# Substitutions in a nanobody against Prophage Lp2 protein 8

The target was Prophage Lp2 protein 8 from Loigolactobacillus.

Target sequence: MKEDLETVIGYMGHRYKTFDPFVIAEKLNVQVEWQNFGERPIGETKYYPTMNGNKAPIILLNEKVRDRPERYFAMAHELGHVIEHEGLESYYEFNRRNRSKVEVEADTFAAHLLTNLFVEEHDRAANNYQELVWTYGFPKMSSY

Starting nanobody, numbered sequentially along its chain: EVQLVESGGGLVQAGGSLRLSCVASGISIKNKLMAWYRQPPGNERDWVATIIGSLLFYADSVKGRFTVSRDNAKNTLYLQMNSLEPEDTATYYCWDNDLDIWGQGTLVTVSS

In silico complex, binder last:
Amino acid sequence: MKEDLETVIGYMGHRYKTFDPFVIAEKLNVQVEWQNFGERPIGETKYYPTMNGNKAPIILLNEKVRDRPERYFAMAHELGHVIEHEGLESYYEFNRRNRSKVEVEADTFAAHLLTNLFVEEHDRAANNYQELVWTYGFPKMSSY
Amino acid sequence: EVQLVESGGGLVQAGGSLRLSCVASGISIKNKLMAWYRQPPGNERDWVATIIGSLLFYADSVKGRFTVSRDNAKNTLYLQMNSLEPEDTATYYCWDNDLDIWGQGTLVTVSS
């Protein structure tokens, strides 16, 4: 099921004409909602049943990051769950190790997608990690 | 319990090389977002390098001299430091983003 990540990202950029995770989610008809979660989580992917018996994803994003760079990493992370982990939400119930793997994969997806988005928006690769932190909220040591 | 343990520090002459290790226990580091930071004497921690899956990022001050890698079989993150300069003197720390945990650090001293 897991394909080469760069291949998946390349296909998405070609098909949707962008690496912007908000635009891609819209084109995939993935519902995105902003909610007040307090401190955590920053985002969440849930599934709801449809009338034909399938499940459809909804991405929930924390309002606290709506106007911050972190909205991009959060959105890309949740989109990673939609793309790579469809139907695995019940799998998370049984142990921390398996959940950790899925979260690592979502972070990796987000990082690759957003480094490509940086190229799309700036016509160059990011020079260093700090540019990605400032632009898209990539993880870094918490100052607070 | 998850732990990160750094090793490989020591005293080295300018122009020399060292390889730091960060051994993880209690969790697999495969593909995880991890980083190296360093704290020069009397200063704050500075970012050195980040690894995310196959993506590698380096601070400008170490680019071309330092290399991050990981060995999944040993569950170990490495920092290969070449062409060391006195300004590289610091305690080096391994950091895991997901759990926001640090190792105890390993001291690197580069003499001129």

All structures and binding outcomes described here were computed, not measured.

## Trial 1

I27Y with L55I: predicted binding deteriorated versus the incumbent, which was the starting nanobody. Binder I27, in CDR1, had made no lasting contact, while L55, in CDR2, had rested against the target's helical residues A111 and H112. The variant could not be placed reliably on the target.

Isoleucine branches closer to the backbone than leucine and may have fitted the helix less well, but the bulky new tyrosine could also have been responsible. Neither substitution was kept.

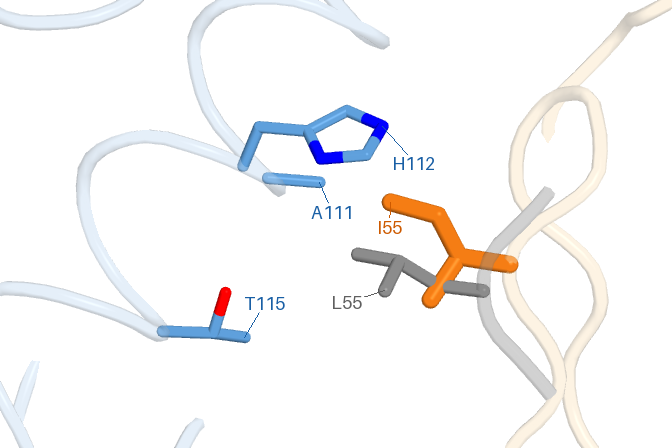
L55I beside target A111, H112 and T115, with the old side chain in gray, the new one in orange and target residues in blue. Each close-up shows one of several predicted models, with close polar atoms joined by dashes; the discussion ignores those that don't recur across predictions.

## Trial 2

N31S, I52R and F57H were evaluated together for their effect on binding, and the prediction was unfavorable. In CDR1, N31 had only grazed target V104 and T108. In CDR2, I52 had lain against target A111 and F138, and F57 against target T115, Y129 and L132.

No dependable binding mode emerged. Putting a charged arginine and a polar histidine onto largely nonpolar surfaces was a plausible cause, though the three effects could not be separated. The starting design remained the incumbent.

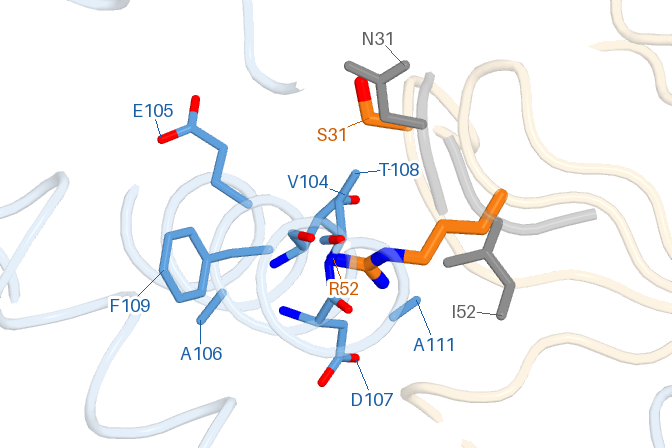
I52R and N31S, overlaid on the earlier design's pose, near target V104, T108 and A111.

## Trial 3

Carrying L33I, the binder was predicted to attach more firmly. Leucine at this CDR1 position had touched P139 in a target loop. Isoleucine kept that contact and also reached target D107 on a helix, while binder D100 gained a hydrogen bond to target S142.

Since the two side chains match in size and are both hydrophobic, the benefit probably came from shape. The L33I variant became the incumbent.

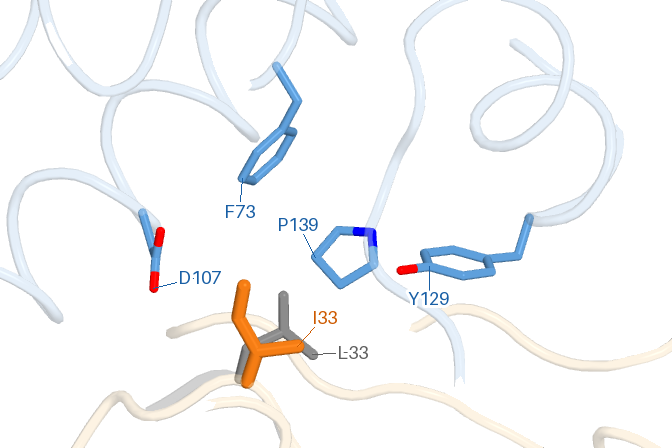
L33I with target F73, D107, Y129 and P139.

## Trial 4

The variant with K32R, I33L and N97Y was assessed, and the computed verdict was beneficial. In CDR1, arginine 32 leaned on target V104 as lysine had. The restored leucine 33 gave up target D107 and touched P139 and M141. In CDR3, tyrosine 97 took over asparagine's contact with target P139.

Framework contacts shifted too. Binder Y37 moved its packing and hydrogen bond from target M141 to S142, and binder R45 left M141 as W47 met it. Aromatic rings often stack well on proline, which made Y97 a plausible contributor, but this trial could not assign credit. All three substitutions were carried forward.

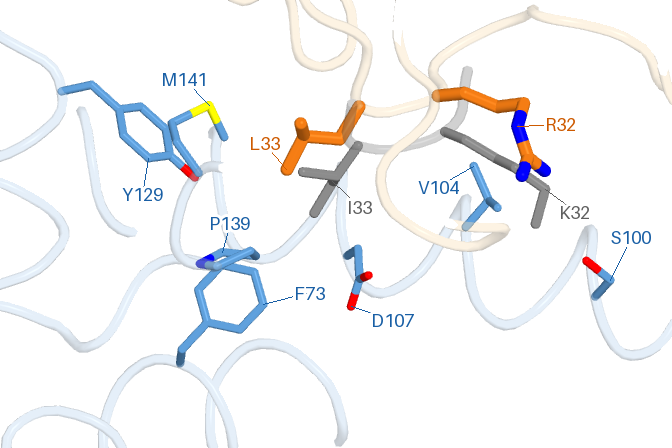
I33L and K32R with target residues including V104, D107, P139 and M141.

## Trial 5

With L55Q and Y97F made, recognition of the target was expected to deteriorate sharply. Binder L55 had covered target A111, H112 and T115, and Y97 had sat on target P139. The variant had no trustworthy placement.

Glutamine brought a polar amide to a site of hydrophobic packing, while phenylalanine kept the ring at 97 but removed its hydroxyl. Either could have mattered, and both were discarded.

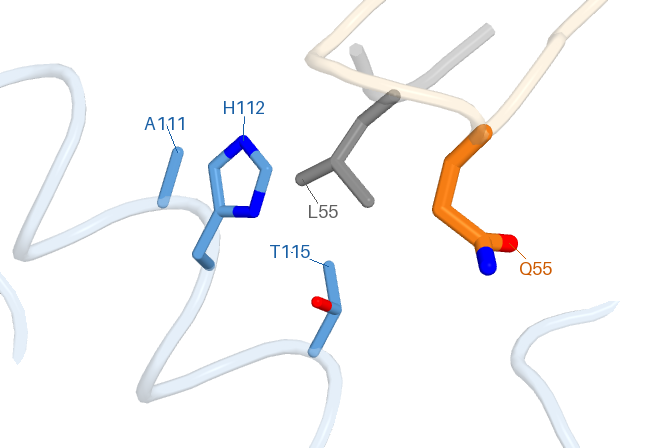
L55Q with target A111, H112 and T115.

## Trial 6

T50S, S54D and Y97W: modelled binding deteriorated greatly versus the incumbent. In CDR2, T50 had touched target Y129 and M141, and S54 had hydrogen-bonded to target E6 and, through its backbone, to H112. Binder Y97 had met target P139.

The new complex was too uncertain to show contacts. Aspartate may have repelled the acidic E6, serine lacked threonine's methyl group for packing, and tryptophan may have been too large beside the proline. The incumbent stayed.

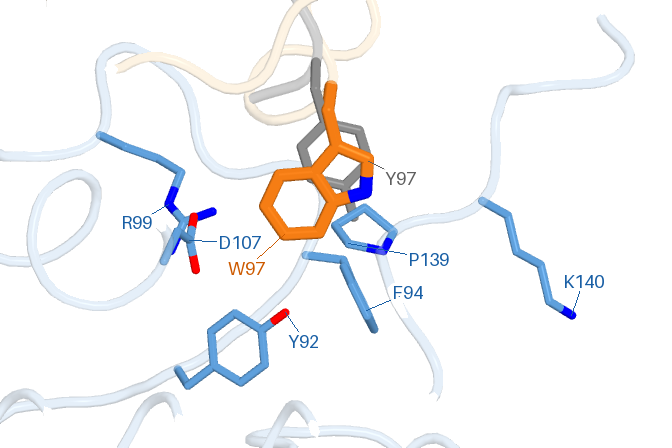
Y97W with target residues including Y92, F94, P139 and K140.

## Trial 7

A35P was evaluated for its effect on binding, and the computed call was unfavorable. Alanine at the end of CDR1 had only brushed target M141, whereas proline pressed against it. Binder Y37, E44 and R45 gained contacts with the target's terminal S143 and Y144. However, binder T50 lost its packing on target M141, I52 on T108, and Y37 on S142.

Proline restricts the backbone and removes an amide hydrogen, so it may have shifted the binding surface, trading useful CDR2 contacts for less valuable ones at the edge. Alanine was retained.

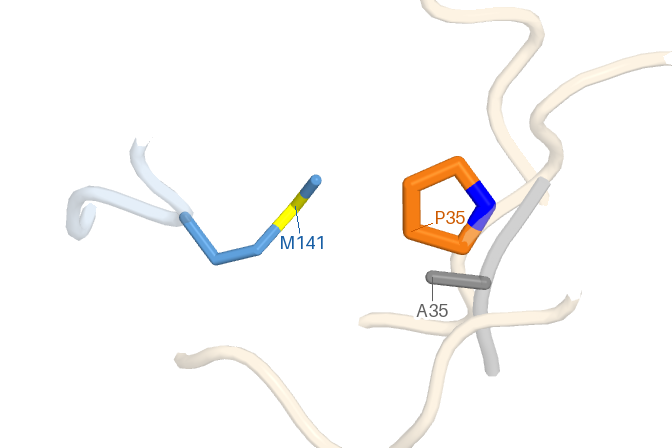
A35P beside target M141.

## Trial 8

Carrying N31L and L99N, the binder was predicted to hold the target more firmly. In CDR1, position 31 kept its backbone hydrogen bond to target T108, although leucine no longer packed there. In CDR3, L99 had lacked a steady partner, and the new asparagine hydrogen-bonded to the backbone of target N98. Binder F57 also gained contact with target N128, while Y37 stopped packing against target S142.

Turning an idle hydrophobic side chain into a hydrogen-bonding one made chemical sense, but either substitution could have supplied the gain. Both entered the incumbent.

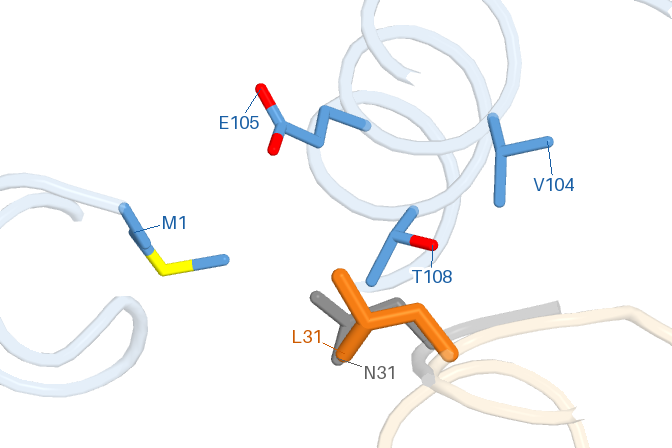
N31L with target M1, V104, E105 and T108.

## Trial 9

The reversion L31N was assessed alone, and the predicted verdict was detrimental. Asparagine kept the backbone hydrogen bond to target T108 and regained its packing there, and binder Y37 again lay against target S142.

The contacts did not explain the decline, since they were gained and none was lost. The comparison nevertheless showed that leucine was preferred to asparagine in this background, so L31 stayed.

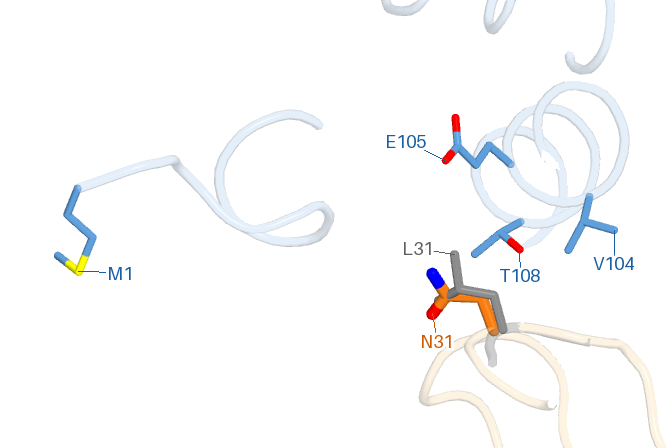
L31N with target M1, V104, E105 and T108.

## Trial 10

Once I27D, L33T and L55E were made, predicted recognition of the target deteriorated severely. Binder I27 had no regular partner, but L33 had nestled against target P139 and M141, and L55 against target A111, H112 and T115.

The variant found no convincing position on the target. Replacing two packing leucines with a smaller polar residue and a charged one probably removed hydrophobic contact at both sites, although a cost from I27D could not be excluded. None was adopted.

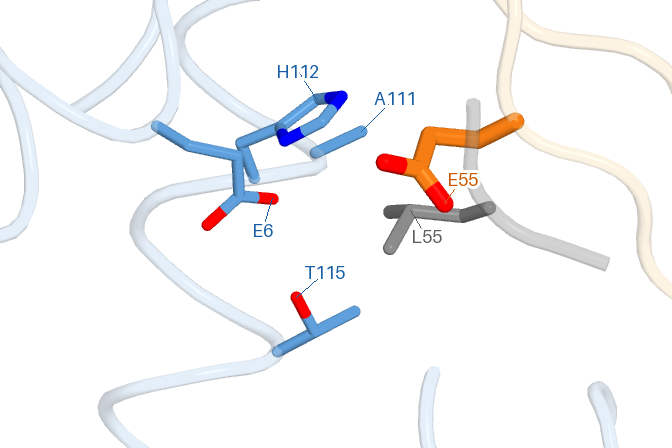
L55E with target E6, A111, H112 and T115.

## Trial 11

F57L with N99D: computed binding fell far below that of the incumbent. Binder F57 had contacted target N128, Y129 and L132, and binder N99 had bonded to the backbone of target N98. The variant's own contacts could not be established.

Leucine offered less surface than the ring, and an aspartate side chain normally cannot donate a hydrogen bond as asparagine can. Either change could have hurt, and the incumbent was unchanged.

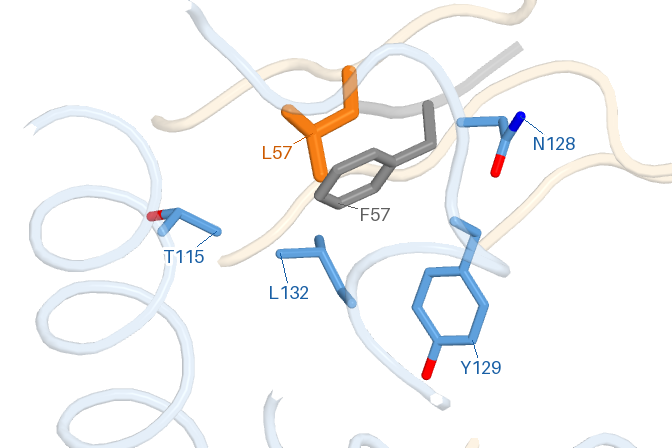
F57L with target T115, N128, Y129 and L132.

## Trial 12

F57L was evaluated by itself, and the prediction for binding was strongly unfavorable. With the ring removed from target N128, Y129 and L132, the binder again lacked a reliable placement, even though its N99 was intact.

F57L was thus enough to produce a large loss, leaving the effect of N99D unknown. Hydrophobicity alone did not suffice here, which suggested that the site needed phenylalanine's size or flat face. F57 was kept.

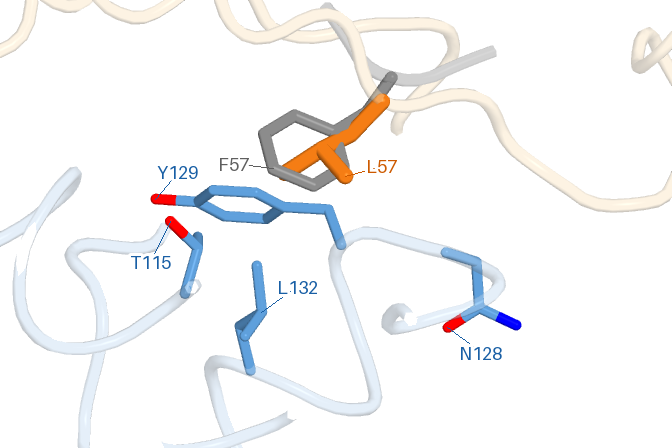
F57L as a single substitution, beside target T115, N128, Y129 and L132.

## Trial 13

Carrying L31V and Y97D, the binder was expected to attach much less firmly. The backbone of binder L31 had bonded to target T108, and Y97 had rested on target P139. No credible arrangement was found for the variant.

Valine could in principle have preserved a backbone bond, though its branching might have altered CDR1. Aspartate replaced a broad ring with a small charged group, an unlikely partner for proline. Their shares of the loss were unresolved, and both were dropped.

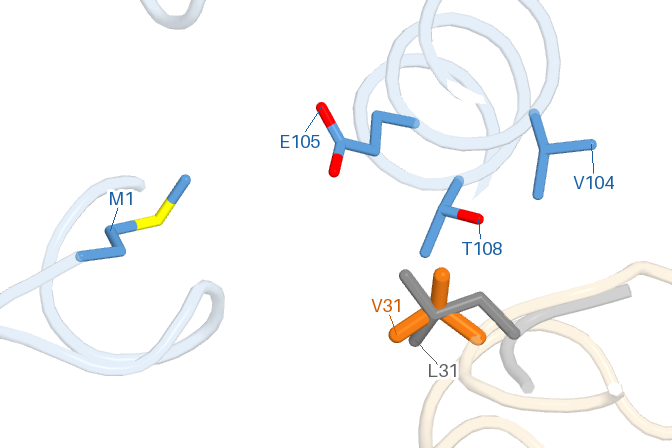
L31V with target M1, V104, E105 and T108.

## Trial 14

The variant combining I52R, F57V and N99Y was assessed, and the computed verdict was highly detrimental. Binder I52 had packed against target T108 and A111, F57 had covered the patch around target Y129, and N99 had bonded to target N98. The modelled complex became unreliable.

Given the F57L result, losing the ring to a still smaller valine was a likely cause. Arginine against the helix and tyrosine in place of the amide may have added to the cost. The incumbent stood.

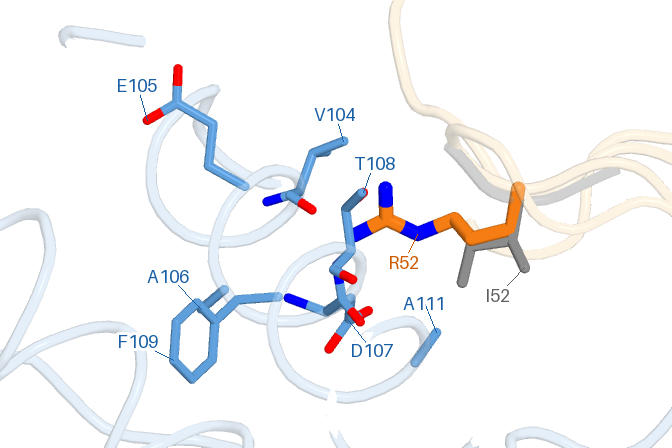
I52R, overlaid on the earlier design's pose, near target D107, T108 and A111.

## Trial 15

With Y97N made alone, recognition of the target was predicted to deteriorate steeply. Asparagine exchanged tyrosine's packing on target P139 for a hydrogen bond to the backbone of target K140. Binder L33 lost contact with target M141, and binder D98 no longer sat near the like-charged target D107.

Neither the new bond nor the apparent relief of repulsion compensated. This suggested that tyrosine's packing on the proline was valuable, and supported a role for N97Y in trial 4. Y97 was retained.

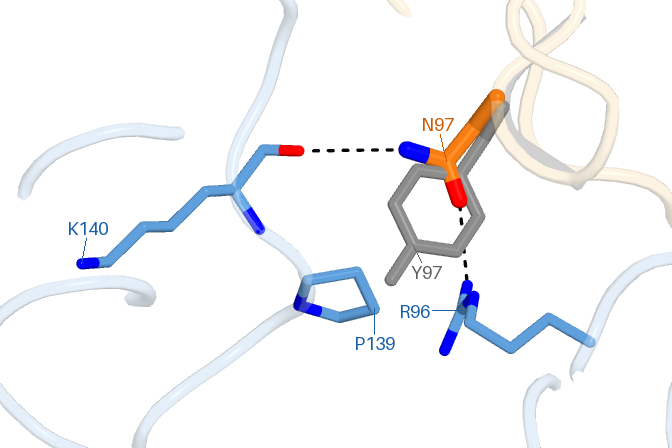
Y97N with target R96, P139 and K140.

## The final design and what the target wanted

The best design came from trial 8. It carried N31L, K32R, N97Y and L99N, had a confidently modelled interface, and was predicted to bind far better than the start.

Final sequence: EVQLVESGGGLVQAGGSLRLSCVASGISIKLRLMAWYRQPPGNERDWVATIIGSLLFYADSVKGRFTVSRDNAKNTLYLQMNSLEPEDTATYYCWDYDNDIWGQGTLVTVSS

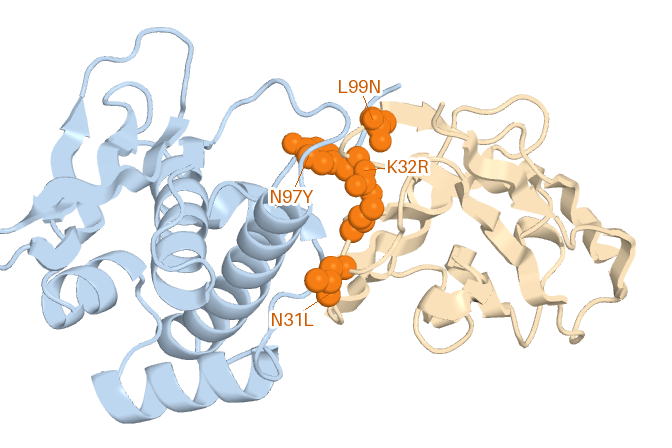
The final complex, with the target in pale blue, the binder in pale orange and side chains that differ from the start as orange spheres.

The predictions most clearly favored two aromatic binder residues: phenylalanine at 57, against target N128, Y129 and L132, and tyrosine at 97, against target P139. They also preferred leucine to asparagine at 31, for reasons the contacts left unclear.

Aliphatic side chains appeared to suit the other packing sites, with leucine or isoleucine at 33 by target P139, and binder I52 and L55 along the target helix from T108 to T115. Binder W47, T50 and W95 gathered around target M141, while framework Y37, R45 and K63 added hydrogen bonds. Binder R32 and N99 belonged to improved designs, but their individual value was not established.

The predictions argued against replacing F57 with leucine, Y97 with asparagine, or A35 with proline. On the weaker evidence of combined substitutions, they also favored keeping polar and charged side chains out of binder positions 33, 52 and 55.